Q: A tyrosine stands out at this site, on a strand lined with leucines and valines. The target is the exonuclease V beta subunit, RecB, from Actinomycetes, possibly a single domain.

Target sequence: MRDRLRELDFEMPLAGGDLRGRSPDVSLADVGELLASHLPGDDPLSPYADRLGSAGLGDQPLRGYLAGSIDVVLRLPGQRYLVVDYKTNHLGDTAADYGFERLTEAMLHSDYPLQALLYVVVLHRFLRWRQRDYAPARHLGGVLYLFVRGMCGAATPVTAGHPAGVFTWNPPTALVVALSDLLDRGRLQS

Starting minibinder, 85 residues: SKFLNEYPEIAKAAAKKSLKRLAKAPGIKSEEDVEKIVEEVVRKVVKDYEEEHGGVVIEEDFVKAVIDSHTAVFWNKFKDPFLSQ

Computed backbone of the complex, before any changes:
Amino acid sequence: MRDRLRELDFEMPLAGGDLRGRSPDVSLADVGELLASHLPGDDPLSPYADRLGSAGLGDQPLRGYLAGSIDVVLRLPGQRYLVVDYKTNHLGDTAADYGFERLTEAMLHSDYPLQALLYVVVLHRFLRWRQRDYAPARHLGGVLYLFVRGMCGAATPVTAGHPAGVFTWNPPTALVVALSDLLDRGRLQS
Amino acid sequence: SKFLNEYPEIAKAAAKKSLKRLAKAPGIKSEEDVEKIVEEVVRKVVKDYEEEHGGVVIEEDFVKAVIDSHTAVFWNKFKDPFLSQ
Repeated sequence: MRDRLRELDFEMPLAGGDLRGRSPDVSLADVGELLASHLPGDDPLSPYADRLGSAGLGDQPLRGYLAGSIDVVLRLPGQRYLVVDYKTNHLGDTAADYGFERLTEAMLHSDYPLQALLYVVVLHRFLRWRQRDYAPARHLGGVLYLFVRGMCGAATPVTAGHPAGVFTWNPPTALVVALSDLLDRGRLQS
Repeated sequence: SKFLNEYPEIAKAAAKKSLKRLAKAPGIKSEEDVEKIVEEVVRKVVKDYEEEHGGVVIEEDFVKAVIDSHTAVFWNKFKDPFLSQ
């Protein structure tokens, strides 16, 4: 129990810290509002807020998306923690099909940005409890989504600093904290 | 590009195992430190796969591409963990 920090490089459930029992009334639309208020307009995932507020999704409870687990957390120098996830999605037959714009579109049309945000929130809540001198801006390194079919060694195209197959997102710490706080309050009947 | 679609699960398994090794490694200080771990993991994953699937030989060009790509990505994060890109 007290030694969970030594095993941080292993799998971590999204329901860690009993999060599932504390979020029965949080909806995807609630998360969408937090995205809209915290993501700058030039964040590649800023359009995702509209998807979470859309008909058919917005009323869904967030708790239905807490069933997975973080596969890998990487501890970087300076005690900065990076969530890494691997995707075998087939977006096309060439590395060019995995350029940043194509990866961004794949992210926006999937559950992956919600998954990524939840990964960082779970990690935030774990570190808040277990990391000495925890500071979100220092210790949270965001997510790295690797679309492995686009990664072809020395031949991997790089466009404006973005290698094919590599999607990096560092959600603003204010967004992570706001969602974590929303989950802590849980909606009791108003 | 042909390599990208033949064995995606090998690349994924090698990356996951490499990251678990890197997370436990003391004193990663250079791209060569990352490459040594990644290469060892990738070659073991490939060898295990070939033994399980008799008659399959994974081409060296695929092995090198997996090593090079994962090494570059992981080293970029180790060398500057506070940059957003």

How does the binder meet that tyrosine?

A: Binder helix 1 runs across the target's Y86, while helix 3 reaches from the target's M151 loop to L76. Every structure and outcome here comes from computation, with no assay behind it. Each mutant is compared with the parent, the best design so far.

Q: What does K to S at position 12, in helix 1, do?

A: Predicted affinity decreases. The lysine lies against the target's Y86 and T88, which serine only grazes, so its long carbon chain probably provides useful cover.

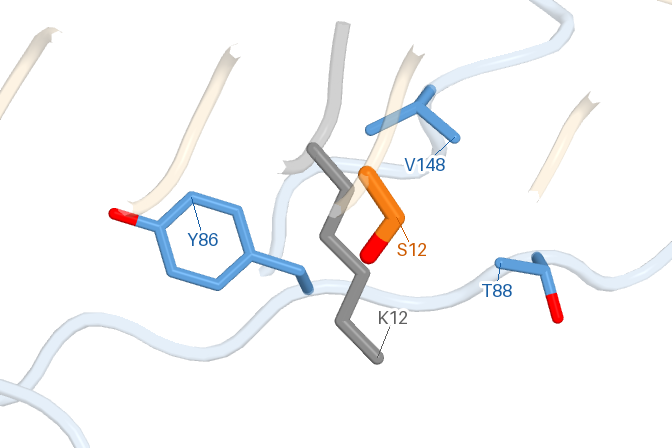
K to S at position 12 near target Y86, T88 and V148, with the old side chain gray, the new orange and target residues blue. Each close-up shows one of several predicted models, with close polar atoms joined by dashes; the text follows the consensus of the predictions, so the two can differ.

Q: And F to L at position 78, in helix 3?

A: Predicted affinity is essentially unchanged, and the parent stays. Phenylalanine touches the target's L74, L76 and P77. Leucine keeps only L74, which apparently suffices.

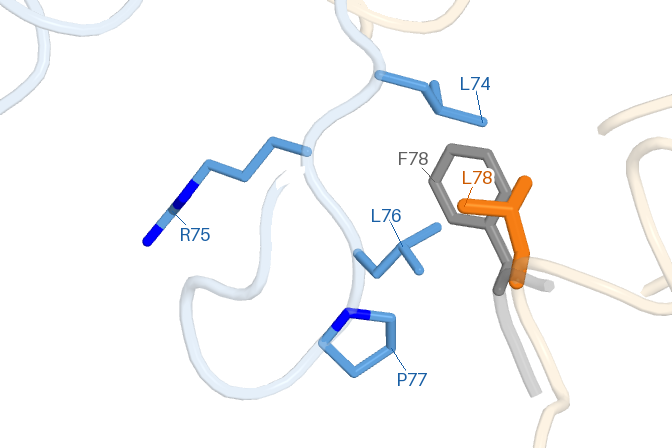
F to L at position 78, beside target L74, L76 and P77.

Q: What about A to K at position 15, in helix 1?

A: The modelled interface deteriorates sharply, with no reliable placement of the binder. Alanine sits against the target's Y86, where a long, charged side chain probably has no room.

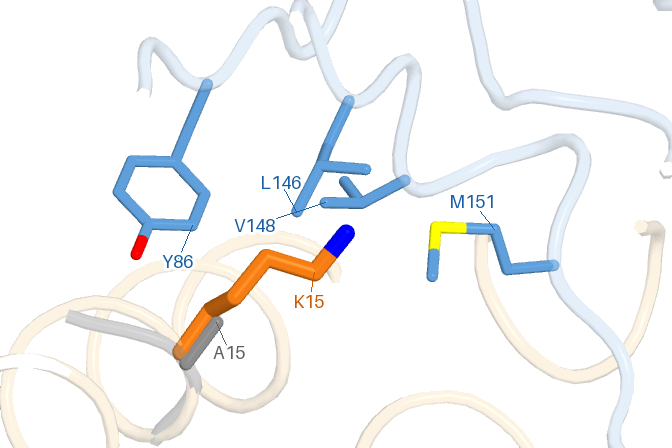
A to K at position 15, overlaid on the parent's pose near target Y86, L146, V148 and M151.

Q: How does P to E at position 8, early in that helix, fare?

A: It is expected to reduce affinity greatly, and no credible complex emerges. Proline rests against the target's T88 and R149. Glutamate might seem to suit the arginine, but proline's compact ring and rigid backbone may matter more.

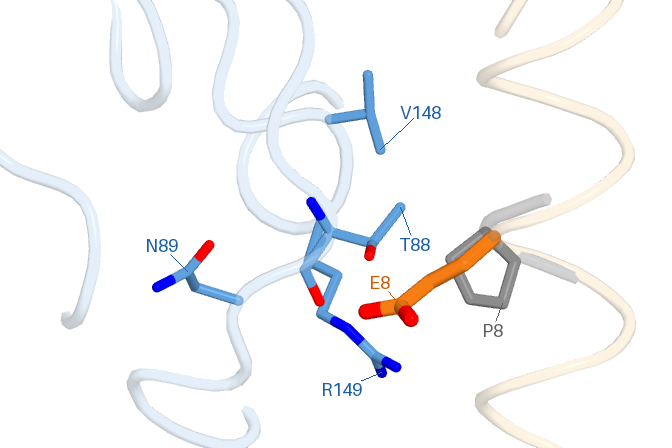
P to E at position 8, overlaid on the parent's pose near target T88, V148 and R149.

Q: What happens with K to Y at position 16, also in helix 1?

A: Predicted affinity decreases steeply. Lysine forms a salt bridge with the target's E11 and touches Y86. Tyrosine instead contacts the target's D71, V72 and Y86 and hydrogen-bonds to D85, while the binder's F74 leaves target L146. The bulky ring may disturb the wider fit.

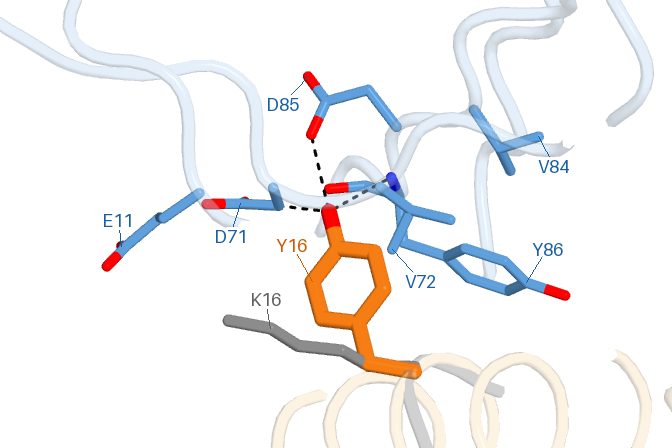
K to Y at position 16, among target E11, D71, V72, D85 and Y86.

Q: And S to D at position 69, in helix 3?

A: The modelled interface deteriorates severely, leaving the binder's position uncertain. Serine touches the target's M151 and hydrogen-bonds to the backbone of C152 and G153. Aspartate is larger and normally cannot donate a hydrogen bond, so it plausibly fits this loop poorly.

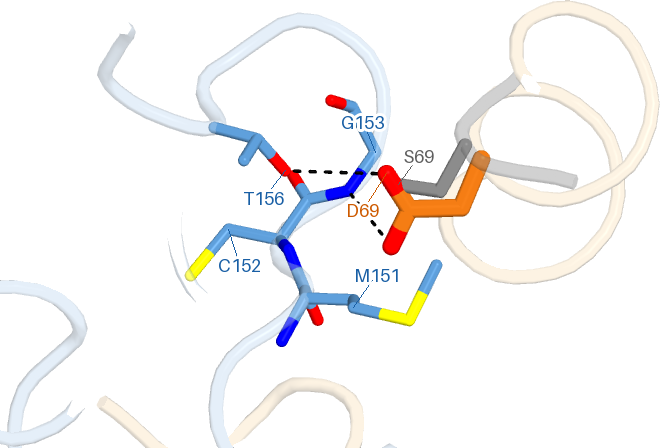
S to D at position 69, by target M151, C152 and G153.

Q: Back at position 16, what does K to Q do?

A: Predicted affinity holds about level, so the parent is retained. Glutamine gives up the salt bridge but hydrogen-bonds to the target's D71 and still touches Y86. The charge therefore seems dispensable, which points to size or shape as tyrosine's problem.

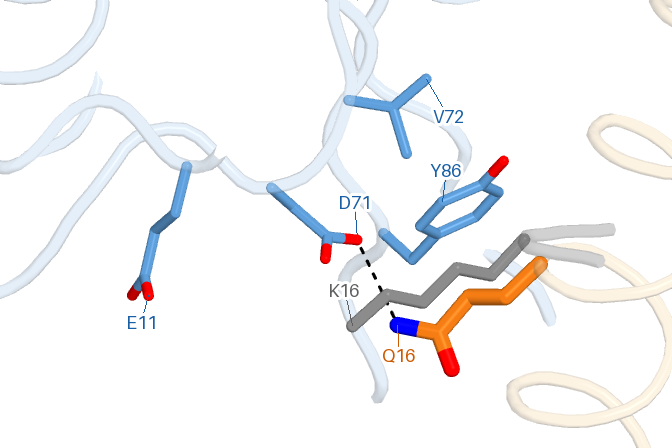
K to Q at position 16, near target E11, D71 and Y86.

Q: What about A to S at position 72, in helix 3?

A: The modelled interface improves, and this mutant becomes the parent. Neither residue holds a steady contact with the target. Elsewhere, the binder's E9 gains a hydrogen bond to target T88, and its S69 gains one to target T156. The effect looks indirect, and the contacts leave its cause open.

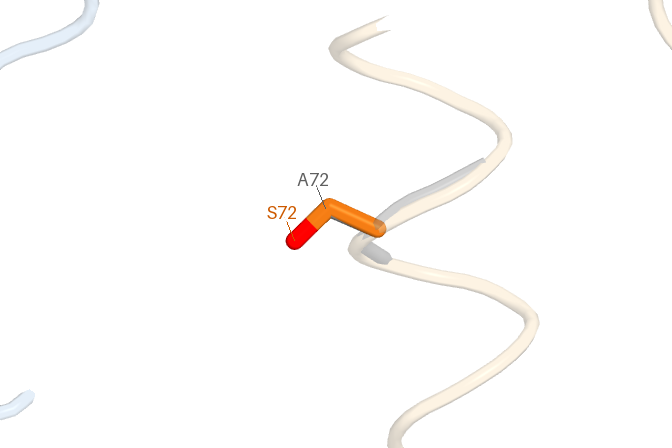
A to S at position 72, with no target residue close enough to draw.

Q: On that parent, what does S to L at position 69 do?

A: A large decrease in affinity is predicted, with no dependable binding arrangement. Serine now hydrogen-bonds to the target's T156 and the backbone of M151, C152 and G153. Leucine's side chain offers no such bonds and likely crowds the loop.

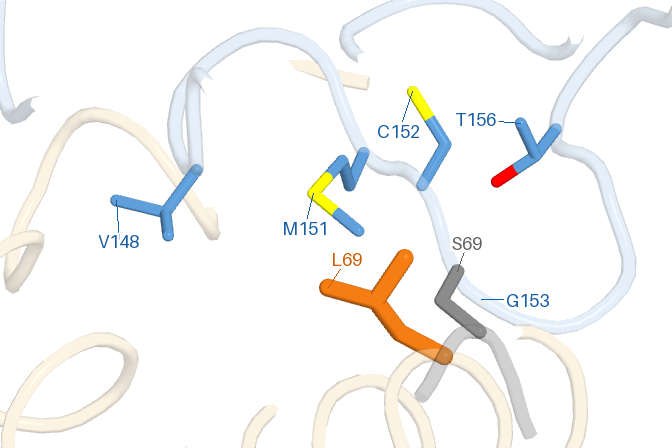
S to L at position 69, near target M151, C152, G153 and T156.

Q: And S to W at position 69?

A: This too is expected to reduce affinity drastically, and the complex cannot be placed with confidence. Acidic, aliphatic and aromatic replacements all fare alike, suggesting that the target's loop needs serine's small size, its hydroxyl, or both.

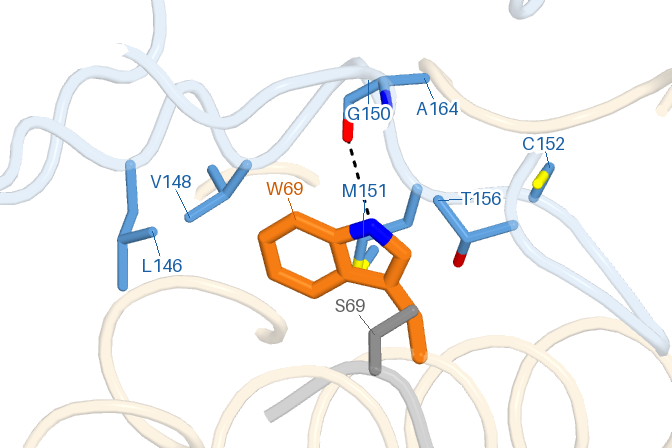
S to W at position 69, near target V148, M151, C152 and T156.

Q: How does A to V at position 23, in helix 1, fare?

A: Predicted affinity decreases. Alanine only brushes the target's D9, V73 and L74, whereas valine meets its L5, R6 and E7. Meanwhile the binder's L19 loses target V72, and its E9 loses target T88. The added bulk may pull the helix off its seat.

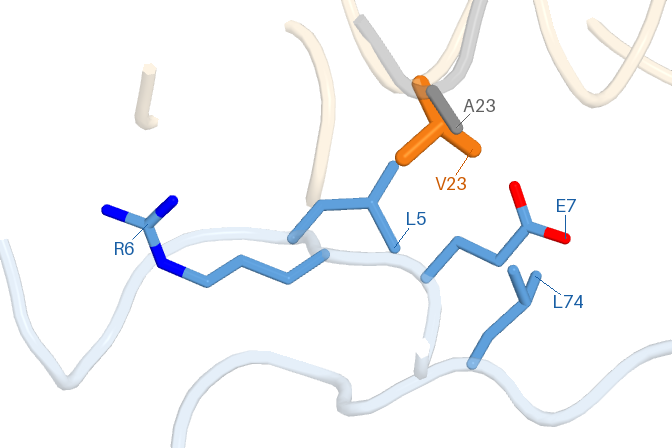
A to V at position 23, with the parent overlaid on the new pose near target L5, R6, E7 and L74.

Q: What follows from K to F at position 77, in helix 3?

A: The modelled interface deteriorates markedly. Lysine lies along the target's L76, L82 and L144. Phenylalanine keeps only L144, and the binder shifts. Although these partners are hydrophobic, a flexible chain seems to span them better than a rigid ring.

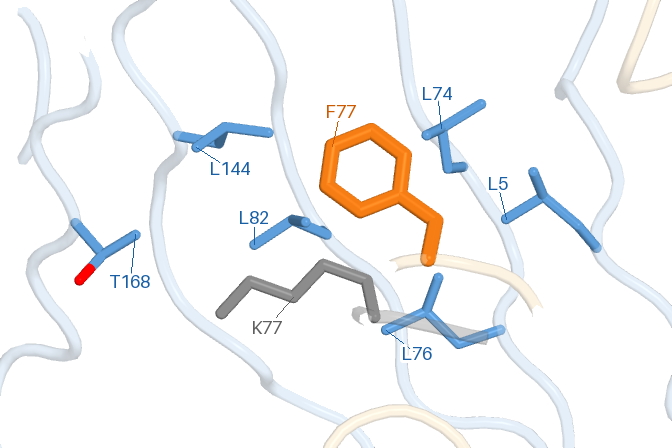
K to F at position 77, among target L76, L82 and L144.

Q: And A to F at position 23?

A: That replacement is expected to reduce affinity. Phenylalanine reaches the target's R4, L5, L74 and L76, with a backbone hydrogen bond to R4. However, the binder moves, and its L19 and E9 lose the same partners as with valine. Local gains again appear to cost contacts further along the helix.

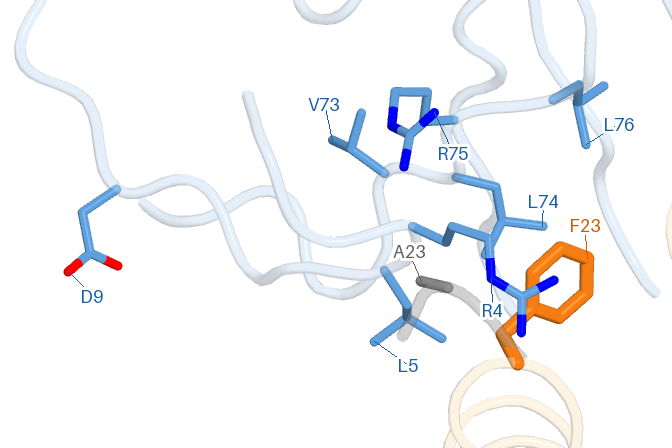
A to F at position 23, near target R4, L5, L74 and L76.

Q: What about E to K at position 9, in helix 1?

A: Predicted affinity decreases. Glutamate hydrogen-bonds to the target's T88, while lysine finds no lasting partner. The binder's V73, F74 and F78 also lose target L144, L146 and P77, respectively, so the cost may extend beyond the missing bond.

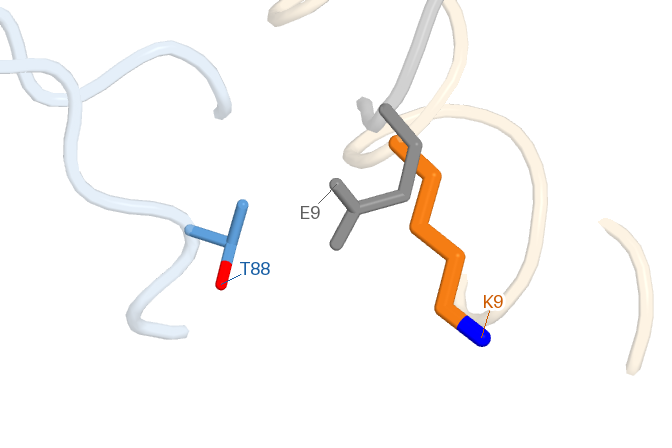
E to K at position 9, beside target T88.

Q: What does N to G at position 5, in the N-terminal loop, do?

A: It is expected to enhance affinity, and the mutant is carried forward. Asparagine hydrogen-bonds to the target's R149, which glycine scarcely reaches. However, the binder's S1 now hydrogen-bonds to the backbone of target C152, and its F3 settles against target T94 and A95. Glycine's flexibility may let the tail lie down, outweighing losses that include the bond from binder E9 to target T88.

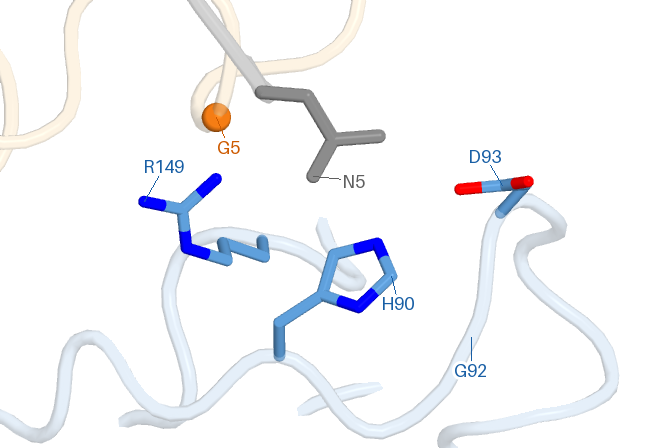
N to G at position 5, near target H90, G92, D93 and R149.

Q: Which design comes out best overall?

A: The one combining A to S at position 72 with N to G at position 5. Its modelled interface is confident and greatly improved over the start.

Its sequence: SKFLGEYPEIAKAAAKKSLKRLAKAPGIKSEEDVEKIVEEVVRKVVKDYEEEHGGVVIEEDFVKAVIDSHTSVFWNKFKDPFLSQ

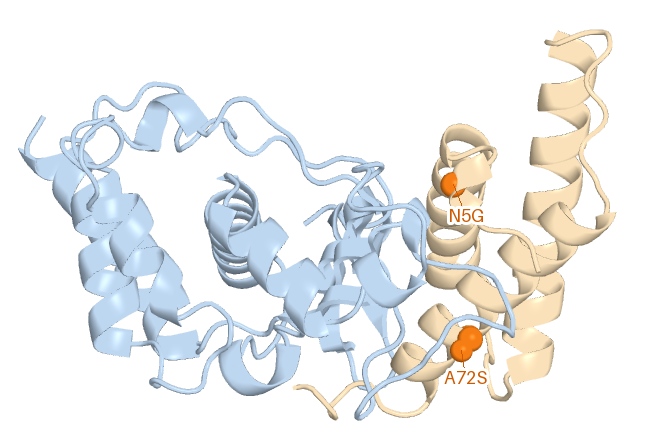
The final complex, with the target pale blue, the binder pale orange and the changed side chains as orange spheres.

Q: What does this target want from a binder?

A: Around the target's Y86 and T88, the predictions favor proline at binder position 8, a long side chain at 12, a small one at 15, and slender lysine or glutamine at 16. Glutamate beats lysine at 9, though its hydrogen bond appears optional, and alanine beats larger residues at 23.

In helix 3, they favor serine at 69 against the target's M151 loop, serine at 72, and lysine at 77 across the target's leucines. Either phenylalanine or leucine serves at 78. The binder's L19 and F74 also cover hydrophobic strand residues, though neither is varied here. Glycine at 5 is favored, apparently because it lets F3 reach the target.

The predictions argue against enlarging positions 15, 23 or 69, putting aromatic rings at 16 or 77, placing glutamate at 8, and trimming 12 to serine.